Mutational analysis of a minibinder against a phage tail protein

Target, a phage tail protein from Gammaproteobacteria: MSLKSALLKPDMHVEKRTLFGAEVNLIRLTVGQLDHYDREVRAATEAGDFGRVSVAGANLILSAICDENGKPLKTADLPTAKQLIDAHSNAAFLTAMKTLQQYCYGTVEDAKKN

Starting binder, 73 residues: SLSEKRQRALLVLMRRLNPRQSFIVFTLFVFYVQQKQLSGDEVEELAEQVAEIFEGSENDKEARVRVMELLED

This is the structural model for those sequences.
Amino acid sequence: MSLKSALLKPDMHVEKRTLFGAEVNLIRLTVGQLDHYDREVRAATEAGDFGRVSVAGANLILSAICDENGKPLKTADLPTAKQLIDAHSNAAFLTAMKTLQQYCYGTVEDAKKN
Amino acid sequence: SLSEKRQRALLVLMRRLNPRQSFIVFTLFVFYVQQKQLSGDEVEELAEQVAEIFEGSENDKEARVRVMELLED
Repeated sequence: MSLKSALLKPDMHVEKRTLFGAEVNLIRLTVGQLDHYDREVRAATEAGDFGRVSVAGANLILSAICDENGKPLKTADLPTAKQLIDAHSNAAFLTAMKTLQQYCYGTVEDAKKN
Repeated sequence: SLSEKRQRALLVLMRRLNPRQSFIVFTLFVFYVQQKQLSGDEVEELAEQVAEIFEGSENDKEARVRVMELLED
């Protein structure tokens, strides 16, 4: 493995969580994914477009879902952000976002304690 | 309108939080406001409470725990 390839190898740590009543595999989000999310939310808020804020949140959740080996799922195996928004309550999204936030910020410590 | 009060509340948060502090807080805020059907005044007060938690906490991890407790059912 080249040094370039080694430096680009992502953390493939995968944990199972329940999102929207389904068991999914979550991989840690990259800095690039979090940056994209932040810019989308800021742009949507500046435009007063809160449907777009909701879509940004749904897309962030979807981007964290992976197969058991931490690899991306096929597009056909995931709903779109719009399909998720149309299918689930605000309470379900609130729970999903909290689960994602806890995994992203506290998962190493939580994993050691579990 | 509720939409305008929600935008104003998020703009307050955007000005008082840096991107590391804000991580998904904006989307949590939006879903919570809709879930609880908060009035415009309640929305603005909630945004102030969230901002004050980040400003008054020793670190961002503590602030996030307190915000998630604030935004519970």

The site was largely helical. Binder helix 1 lay against target Arg42, Thr45, Glu46 and Phe50. The following loop and helix 2 covered a mostly hydrophobic surface that included target Tyr37, Val41, Val53, Phe93, Leu94 and Met97, while helix 4 reached target Lys98, Gln101 and Tyr105. All structures and binding effects were computed rather than measured. Each round mutated the best design so far, called the parent.

Round 1. Introduced into the binder, Gln7Ile + Pro19Lys was predicted to be a neutral change for binding. In helix 1, Gln7 had hydrogen-bonded to the backbone of target Thr45 and Glu46, whereas the nonpolar Ile7 only grazed target Phe50. In the loop, Lys19 lost the proline's faint contact with target Asp38 and Arg42. The parent was retained.

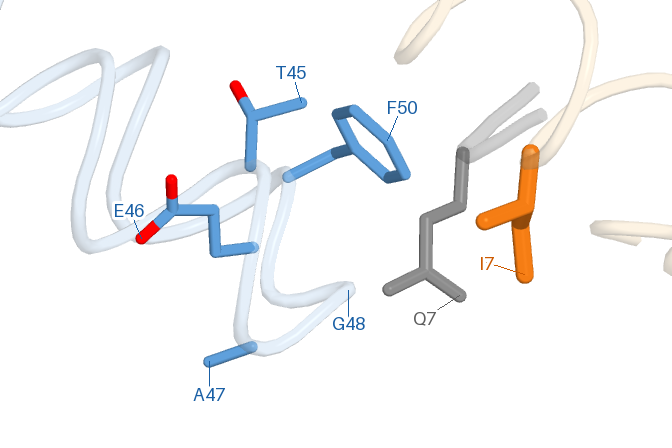
Gln7Ile near target Thr45, Glu46 and Phe50, with the old side chain gray, the new one orange and target residues blue. Dashes in these pictures mark polar contacts in a single prediction; a bond that most other predictions lack is treated as absent in the text.

Round 2. With Pro19Met + Gln34Ala, binding was expected to increase relative to the parent. Met19 found no stable partner, and Ala34 in helix 2 kept little of the glutamine's packing against target Asn90. The gain may have arisen indirectly, since binder Phe23 acquired a backbone hydrogen bond to target Tyr37 and packing against Asp38 and Val41. Both mutations were carried forward.

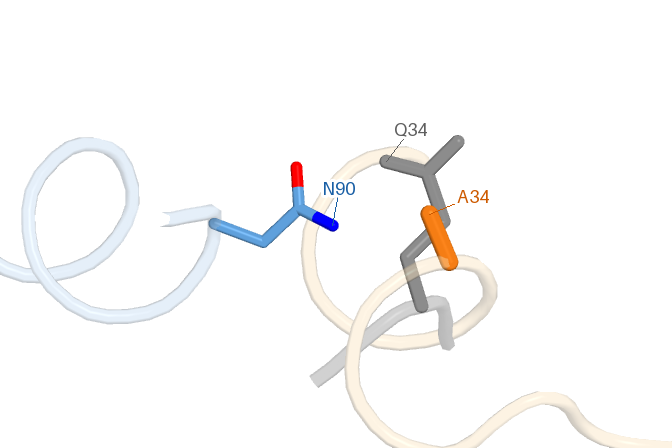
Gln34Ala beside target Asn90.

Round 3. The computed result for Arg15Glu + Ile24Trp was much weaker binding. No reliable pose emerged. Binder Arg15 had lacked a steady contact, but Ile24 in the loop had nestled against target Met97, Leu100, Gln101 and Tyr105. An indole may have been too bulky there, although the charge reversal could also have contributed. Neither mutation was kept.

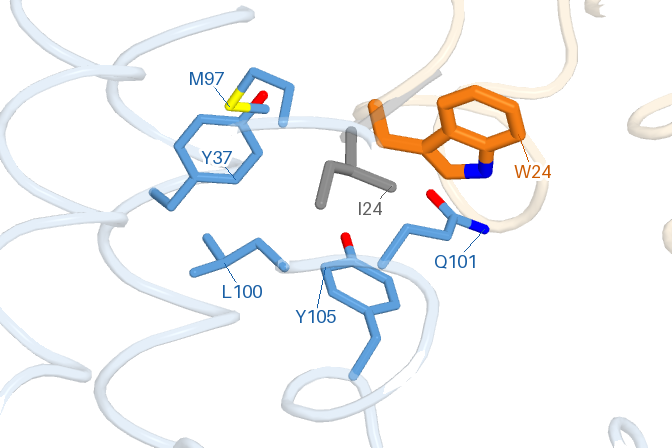
Ile24Trp among target Tyr37, Met97, Leu100, Gln101 and Tyr105.

Round 4. The Ile24Thr + Tyr32Asp + Glu72His mutant was predicted to bind far less avidly than the parent. Again no pose could be assigned with confidence. The mutations made position 24 smaller and more polar, placed a charge where Tyr32 had met target Leu94, and removed the acid paired with target Lys98. Any of these might have been responsible, and the set was discarded.

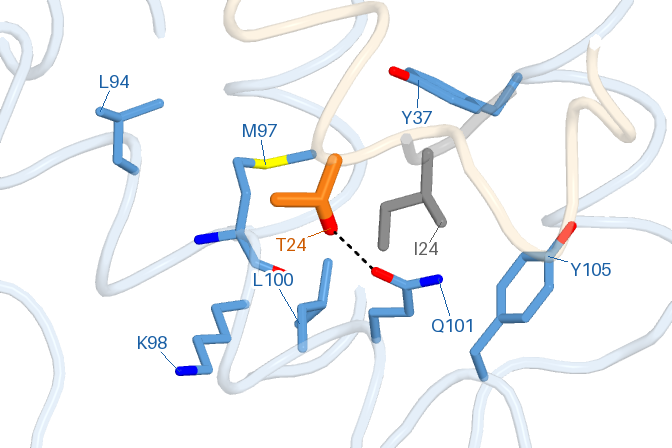
Ile24Thr near target Tyr37, Met97, Leu100 and Gln101.

Round 5. Phe23Thr + Met68Thr was examined next, and predicted binding was enhanced. In the loop, Thr23 kept the backbone hydrogen bond to target Tyr37 and added a hydrogen bond to Asp38, a carboxylate plausibly better suited by a hydroxyl than by a phenyl ring. In helix 4, Thr68 still packed against target Lys98 but lost a backbone hydrogen bond to it. The pair became the new parent.

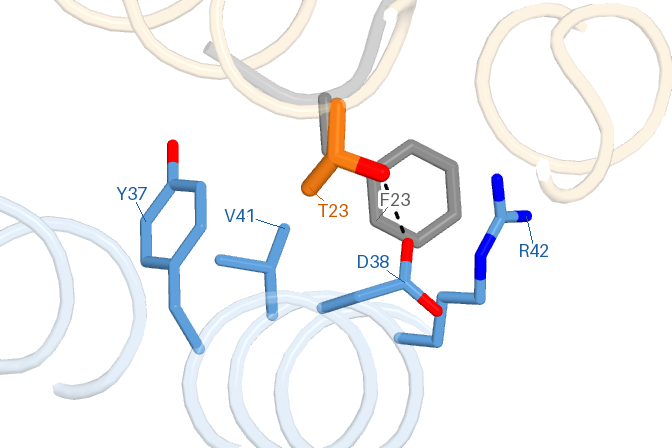
Phe23Thr beside target Tyr37, Asp38, Val41 and Arg42.

Round 6. Introduced into the binder, Val30Ile + Phe31Tyr gave a severely compromised predicted affinity. In helix 2, Ile30 kept contact with target Val53 but lost Phe50, and Tyr31 kept target Phe93, Leu94 and Met97 but lost Ser54. An extra methyl and a hydroxyl may have crowded this largely nonpolar surface. The parent was unchanged.

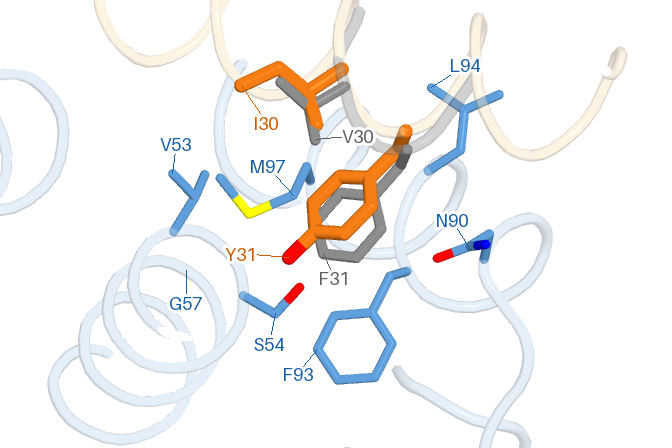
Phe31Tyr and Val30Ile against target Val53, Ser54, Phe93, Leu94 and Met97.

Round 7. Ala34Leu was a predicted setback for binding. Like the alanine, Leu34 only brushed target Asn90, so the larger hydrophobic side chain brought no new packing. The contacts did not explain the decline, and Ala34 was retained.

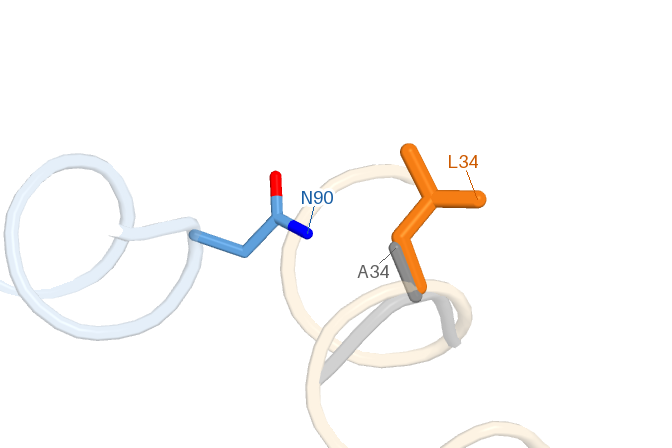
Ala34Leu beside target Asn90.

Round 8. For the Arg6Asn variant, binding was expected to decrease relative to the parent. Neither side chain at this helix 1 position held a steady contact. Elsewhere, binder Met14 lost a backbone hydrogen bond to target Arg42, and binder Gln21 left target Tyr105. Asparagine's low helix propensity offered a possible indirect cause. Arg6 was kept.

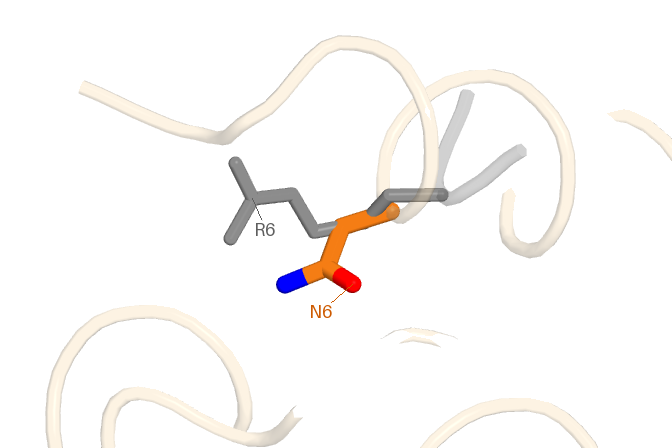
Arg6Asn, with no target residue close enough to be drawn.

Round 9. Much tighter binding was computed for Ser22Arg. The loop serine had scarcely reached target Arg42, whereas Arg22 formed a salt bridge with target Asp38. This pairing apparently outweighed the nearby like charge of target Arg42. Binder Arg6 also settled against target Phe50. The mutant became the parent.

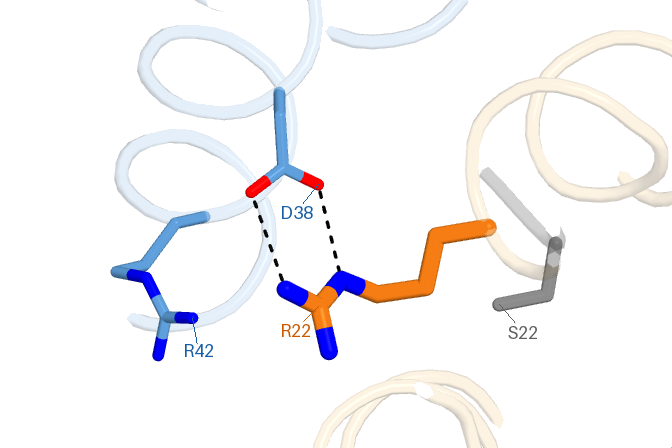
Ser22Arg beside target Asp38 and Arg42.

Round 10. The Arg6Asn mutant of this new parent was predicted to bind far less avidly. Both Arg6 and Asn6 packed against target Phe50, while binder Met14 lost contact with target Val41. As in round 8, an effect on helix 1 was plausible, but the contacts did not account for the size of the loss. The mutation was dropped.

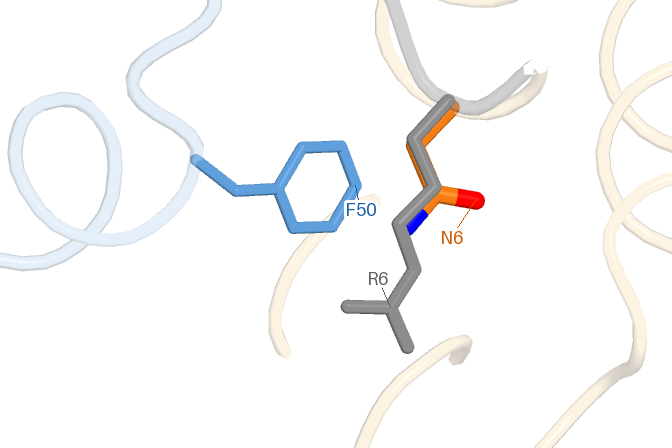
Arg6Asn against target Phe50.

Round 11. When Arg22Gln + Leu28Phe + Tyr32Phe was examined, predicted binding was greatly diminished. Neutral Gln22 lost the salt bridge to target Asp38. In helix 2, Phe28 kept target Leu94 and Lys98 but lost Met97, while Phe32 packed more fully against target Leu94. The pose shifted as well. The missing bridge was a likely contributor, though not isolated, and the parent was retained.

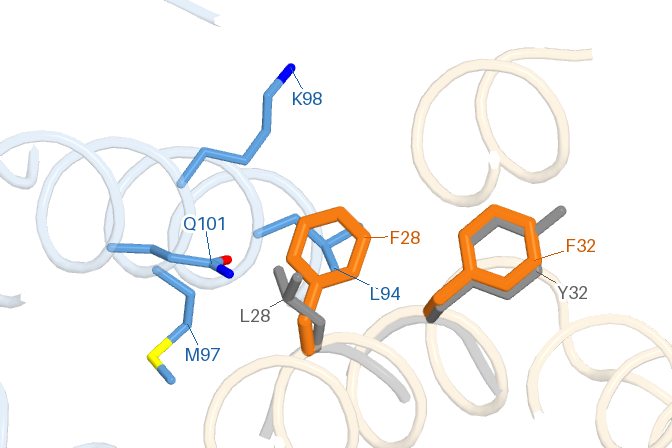
Leu28Phe and Tyr32Phe near target Leu94, Met97 and Lys98.

Round 12. Introduced alone, Gln35Ala sharply compromised the modelled affinity. Gln35 had rested against target Asn90 and Leu94, but alanine reached only Asn90. Further along helix 2, binder Phe26 lost target Val53, and binder Val30 and Val33 lost target Phe50. This suggested that the glutamine helped seat the whole helix, and it was kept.

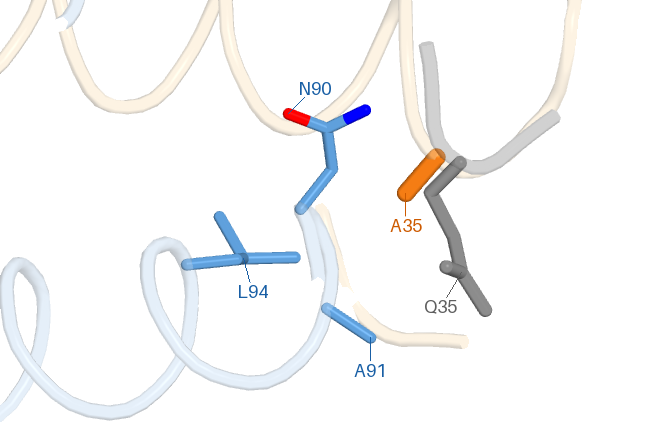
Gln35Ala near target Asn90, Ala91 and Leu94.

Round 13. Gln35Met + Glu72Trp was predicted to be a major setback for binding. Met35 extended its contacts to target Ser54 and Phe93, and Trp72, near the C-terminus, covered target Leu94 and Lys98, the latter only grazed by Glu72. However, the pose shifted, and binder Met14, Phe26 and Leu28 each lost packing. The new hydrophobic contacts may have displaced the binder, and neither mutation was adopted.

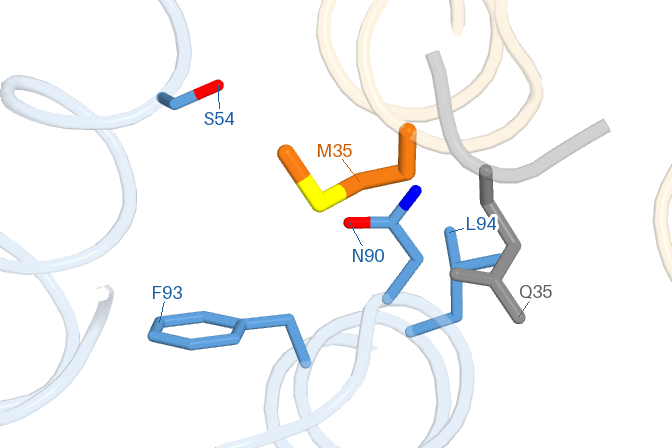
Gln35Met near target Ser54, Asn90, Phe93 and Leu94, with the old binder superposed on the new pose.

Round 14. With Phe26Met + Phe31Leu + Glu72Asp, binding was expected to increase relative to the parent. The slimmer helix 2 side chains touched less, Met26 keeping target Val41 and Leu31 keeping target Phe93 and Leu94. Binder Ile24, however, gained packing against target Met97 and Leu100 and a backbone hydrogen bond to Tyr37, and Asp72 formed a salt bridge with target Lys98. Closer seating of the loop, the bridge, or both could have helped. All three mutations were carried forward.

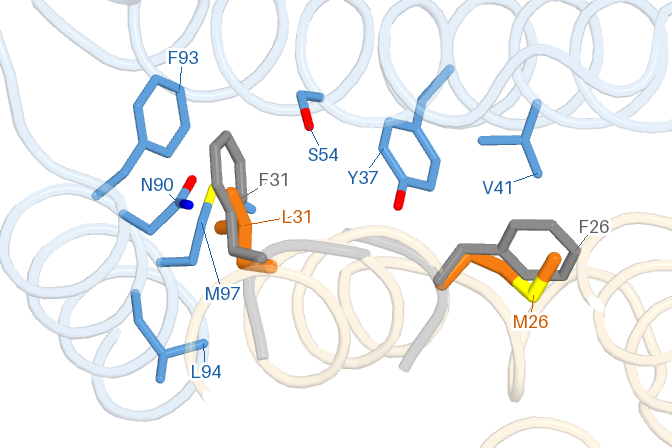
Phe31Leu and Phe26Met near target Val41, Phe93, Leu94 and Met97.

Round 15. Computation for Arg22Lys + Ile24Trp + Lys61Phe indicated far weaker binding. Lys22 stayed near the like charge of target Arg42 without bridging to Asp38. Trp24 hydrogen-bonded to target Gln101 but lost Leu60, Leu100 and the backbone bond to Tyr37, consistent with a poor fit. In helix 4, Phe61 lost the lysine's contact with target Ala111. The set was rejected.

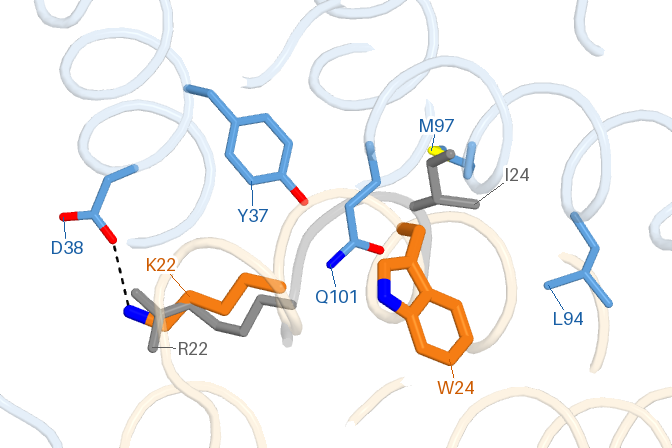
Ile24Trp and Arg22Lys near target Tyr37, Asp38, Met97 and Gln101, with the old binder superposed on the new pose.

Round 16. The Arg22Gln + Arg64His mutant was expected to bind much less avidly than the parent. In helix 4, His64 preserved the arginine's hydrogen bonding to target Gln101 and packing against Tyr105. Gln22 again lost the bridge to target Asp38, making it the likelier cause. Both arginines were retained.

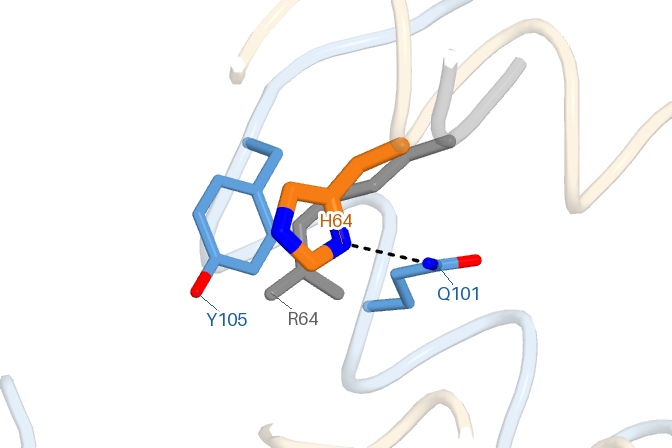
Arg64His beside target Gln101 and Tyr105.

Round 17. Met14Lys + Lys61Ser + Thr68Leu left predicted binding essentially unaffected. Lys14 kept the methionine's packing against target Arg42 and Thr45 and added a salt bridge to Glu46. Ser61 only skimmed target Tyr105 and Ala111, and Leu68 lost the threonine's hydrogen bond to target Gln101. Gains and losses may have cancelled, and the parent stood.

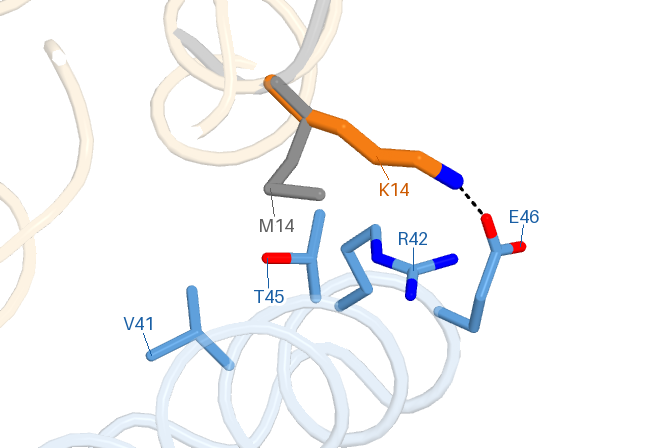
Met14Lys near target Val41, Arg42, Thr45 and Glu46.

Round 18. Introduced into the binder, Ile24Leu + Ala34Pro gave a much lower predicted affinity. Leu24 reproduced the isoleucine's contacts, while Pro34 lost the faint contact with target Asn90. Binder Leu28, Leu31 and Val33 lost packing against target Lys98, Leu94 and Phe50, respectively. Distortion of helix 2 by proline was the more plausible explanation. The pair was discarded.

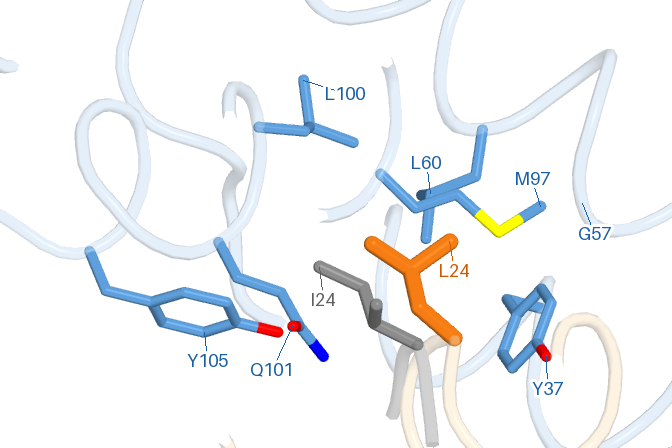
Ile24Leu among target Tyr37, Leu60, Met97, Leu100 and Gln101.

Round 19. Arg6Glu + Leu28Phe was a large predicted setback for binding. Glu6 still lay against target Phe50, but Phe28 again lost target Met97, and binder Ile24 lost both that residue and its backbone bond to target Tyr37. The ring may have unseated the loop, although the charge reversal could not be excluded. The parent was retained.

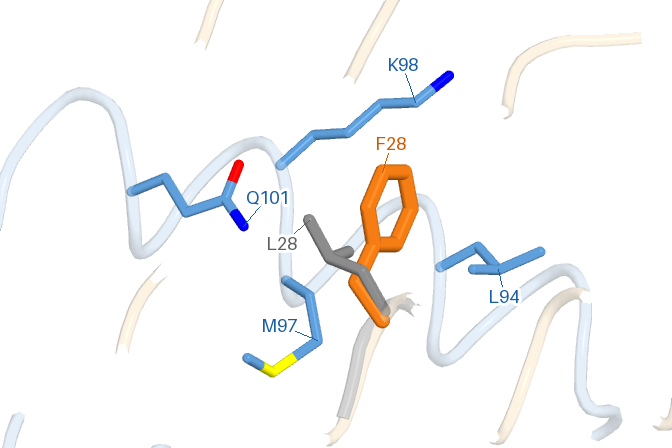
Leu28Phe near target Leu94, Met97, Lys98 and Gln101.

The best design was that of round 14, carrying Pro19Met + Ser22Arg + Phe23Thr + Phe26Met + Phe31Leu + Gln34Ala + Met68Thr + Glu72Asp. It had a confidently modelled interface and was predicted to bind far better than the starting binder.

Final binder: SLSEKRQRALLVLMRRLNMRQRTIVMTLFVLYVAQKQLSGDEVEELAEQVAEIFEGSENDKEARVRVTELLDD

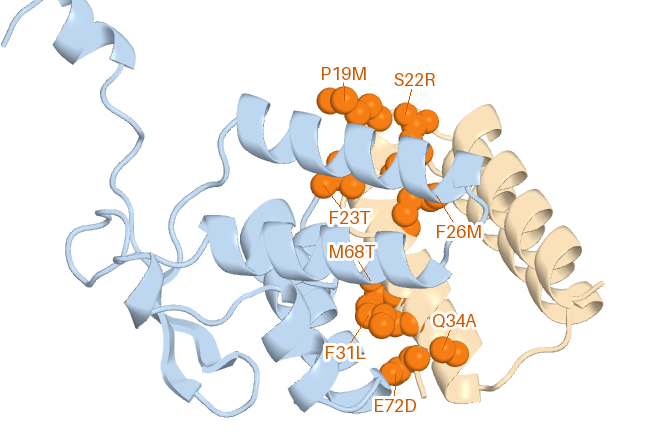
The final complex, with the target pale blue, the binder pale orange and side chains that differ from the start shown as orange spheres.

The predictions favored a closely fitted aliphatic core. Binder Ile24 lay against target Leu60, Met97 and Leu100, and binder Leu28, Val30 and Leu31 covered target Phe50, Val53, Phe93, Leu94 and Met97. Around this core, single mutations supported arginine at binder position 22, paired with target Asp38, along with arginine at 6 near target Phe50, alanine at 34 near target Asn90, and glutamine at 35, which ultimately hydrogen-bonded to the backbone of target Ala91. Binder Thr27 hydrogen-bonded to target Tyr37 but was never varied. Threonine at binder positions 23 and 68, and aspartate at 72 facing target Lys98, were favored only as parts of combinations.

The predictions disfavored asparagine at binder position 6, leucine at 34 and alanine at 35. With less certainty, because other mutations accompanied them, they also argued against glutamine or lysine at 22, tryptophan or threonine at 24, phenylalanine at 28, tyrosine at 31 and proline within helix 2.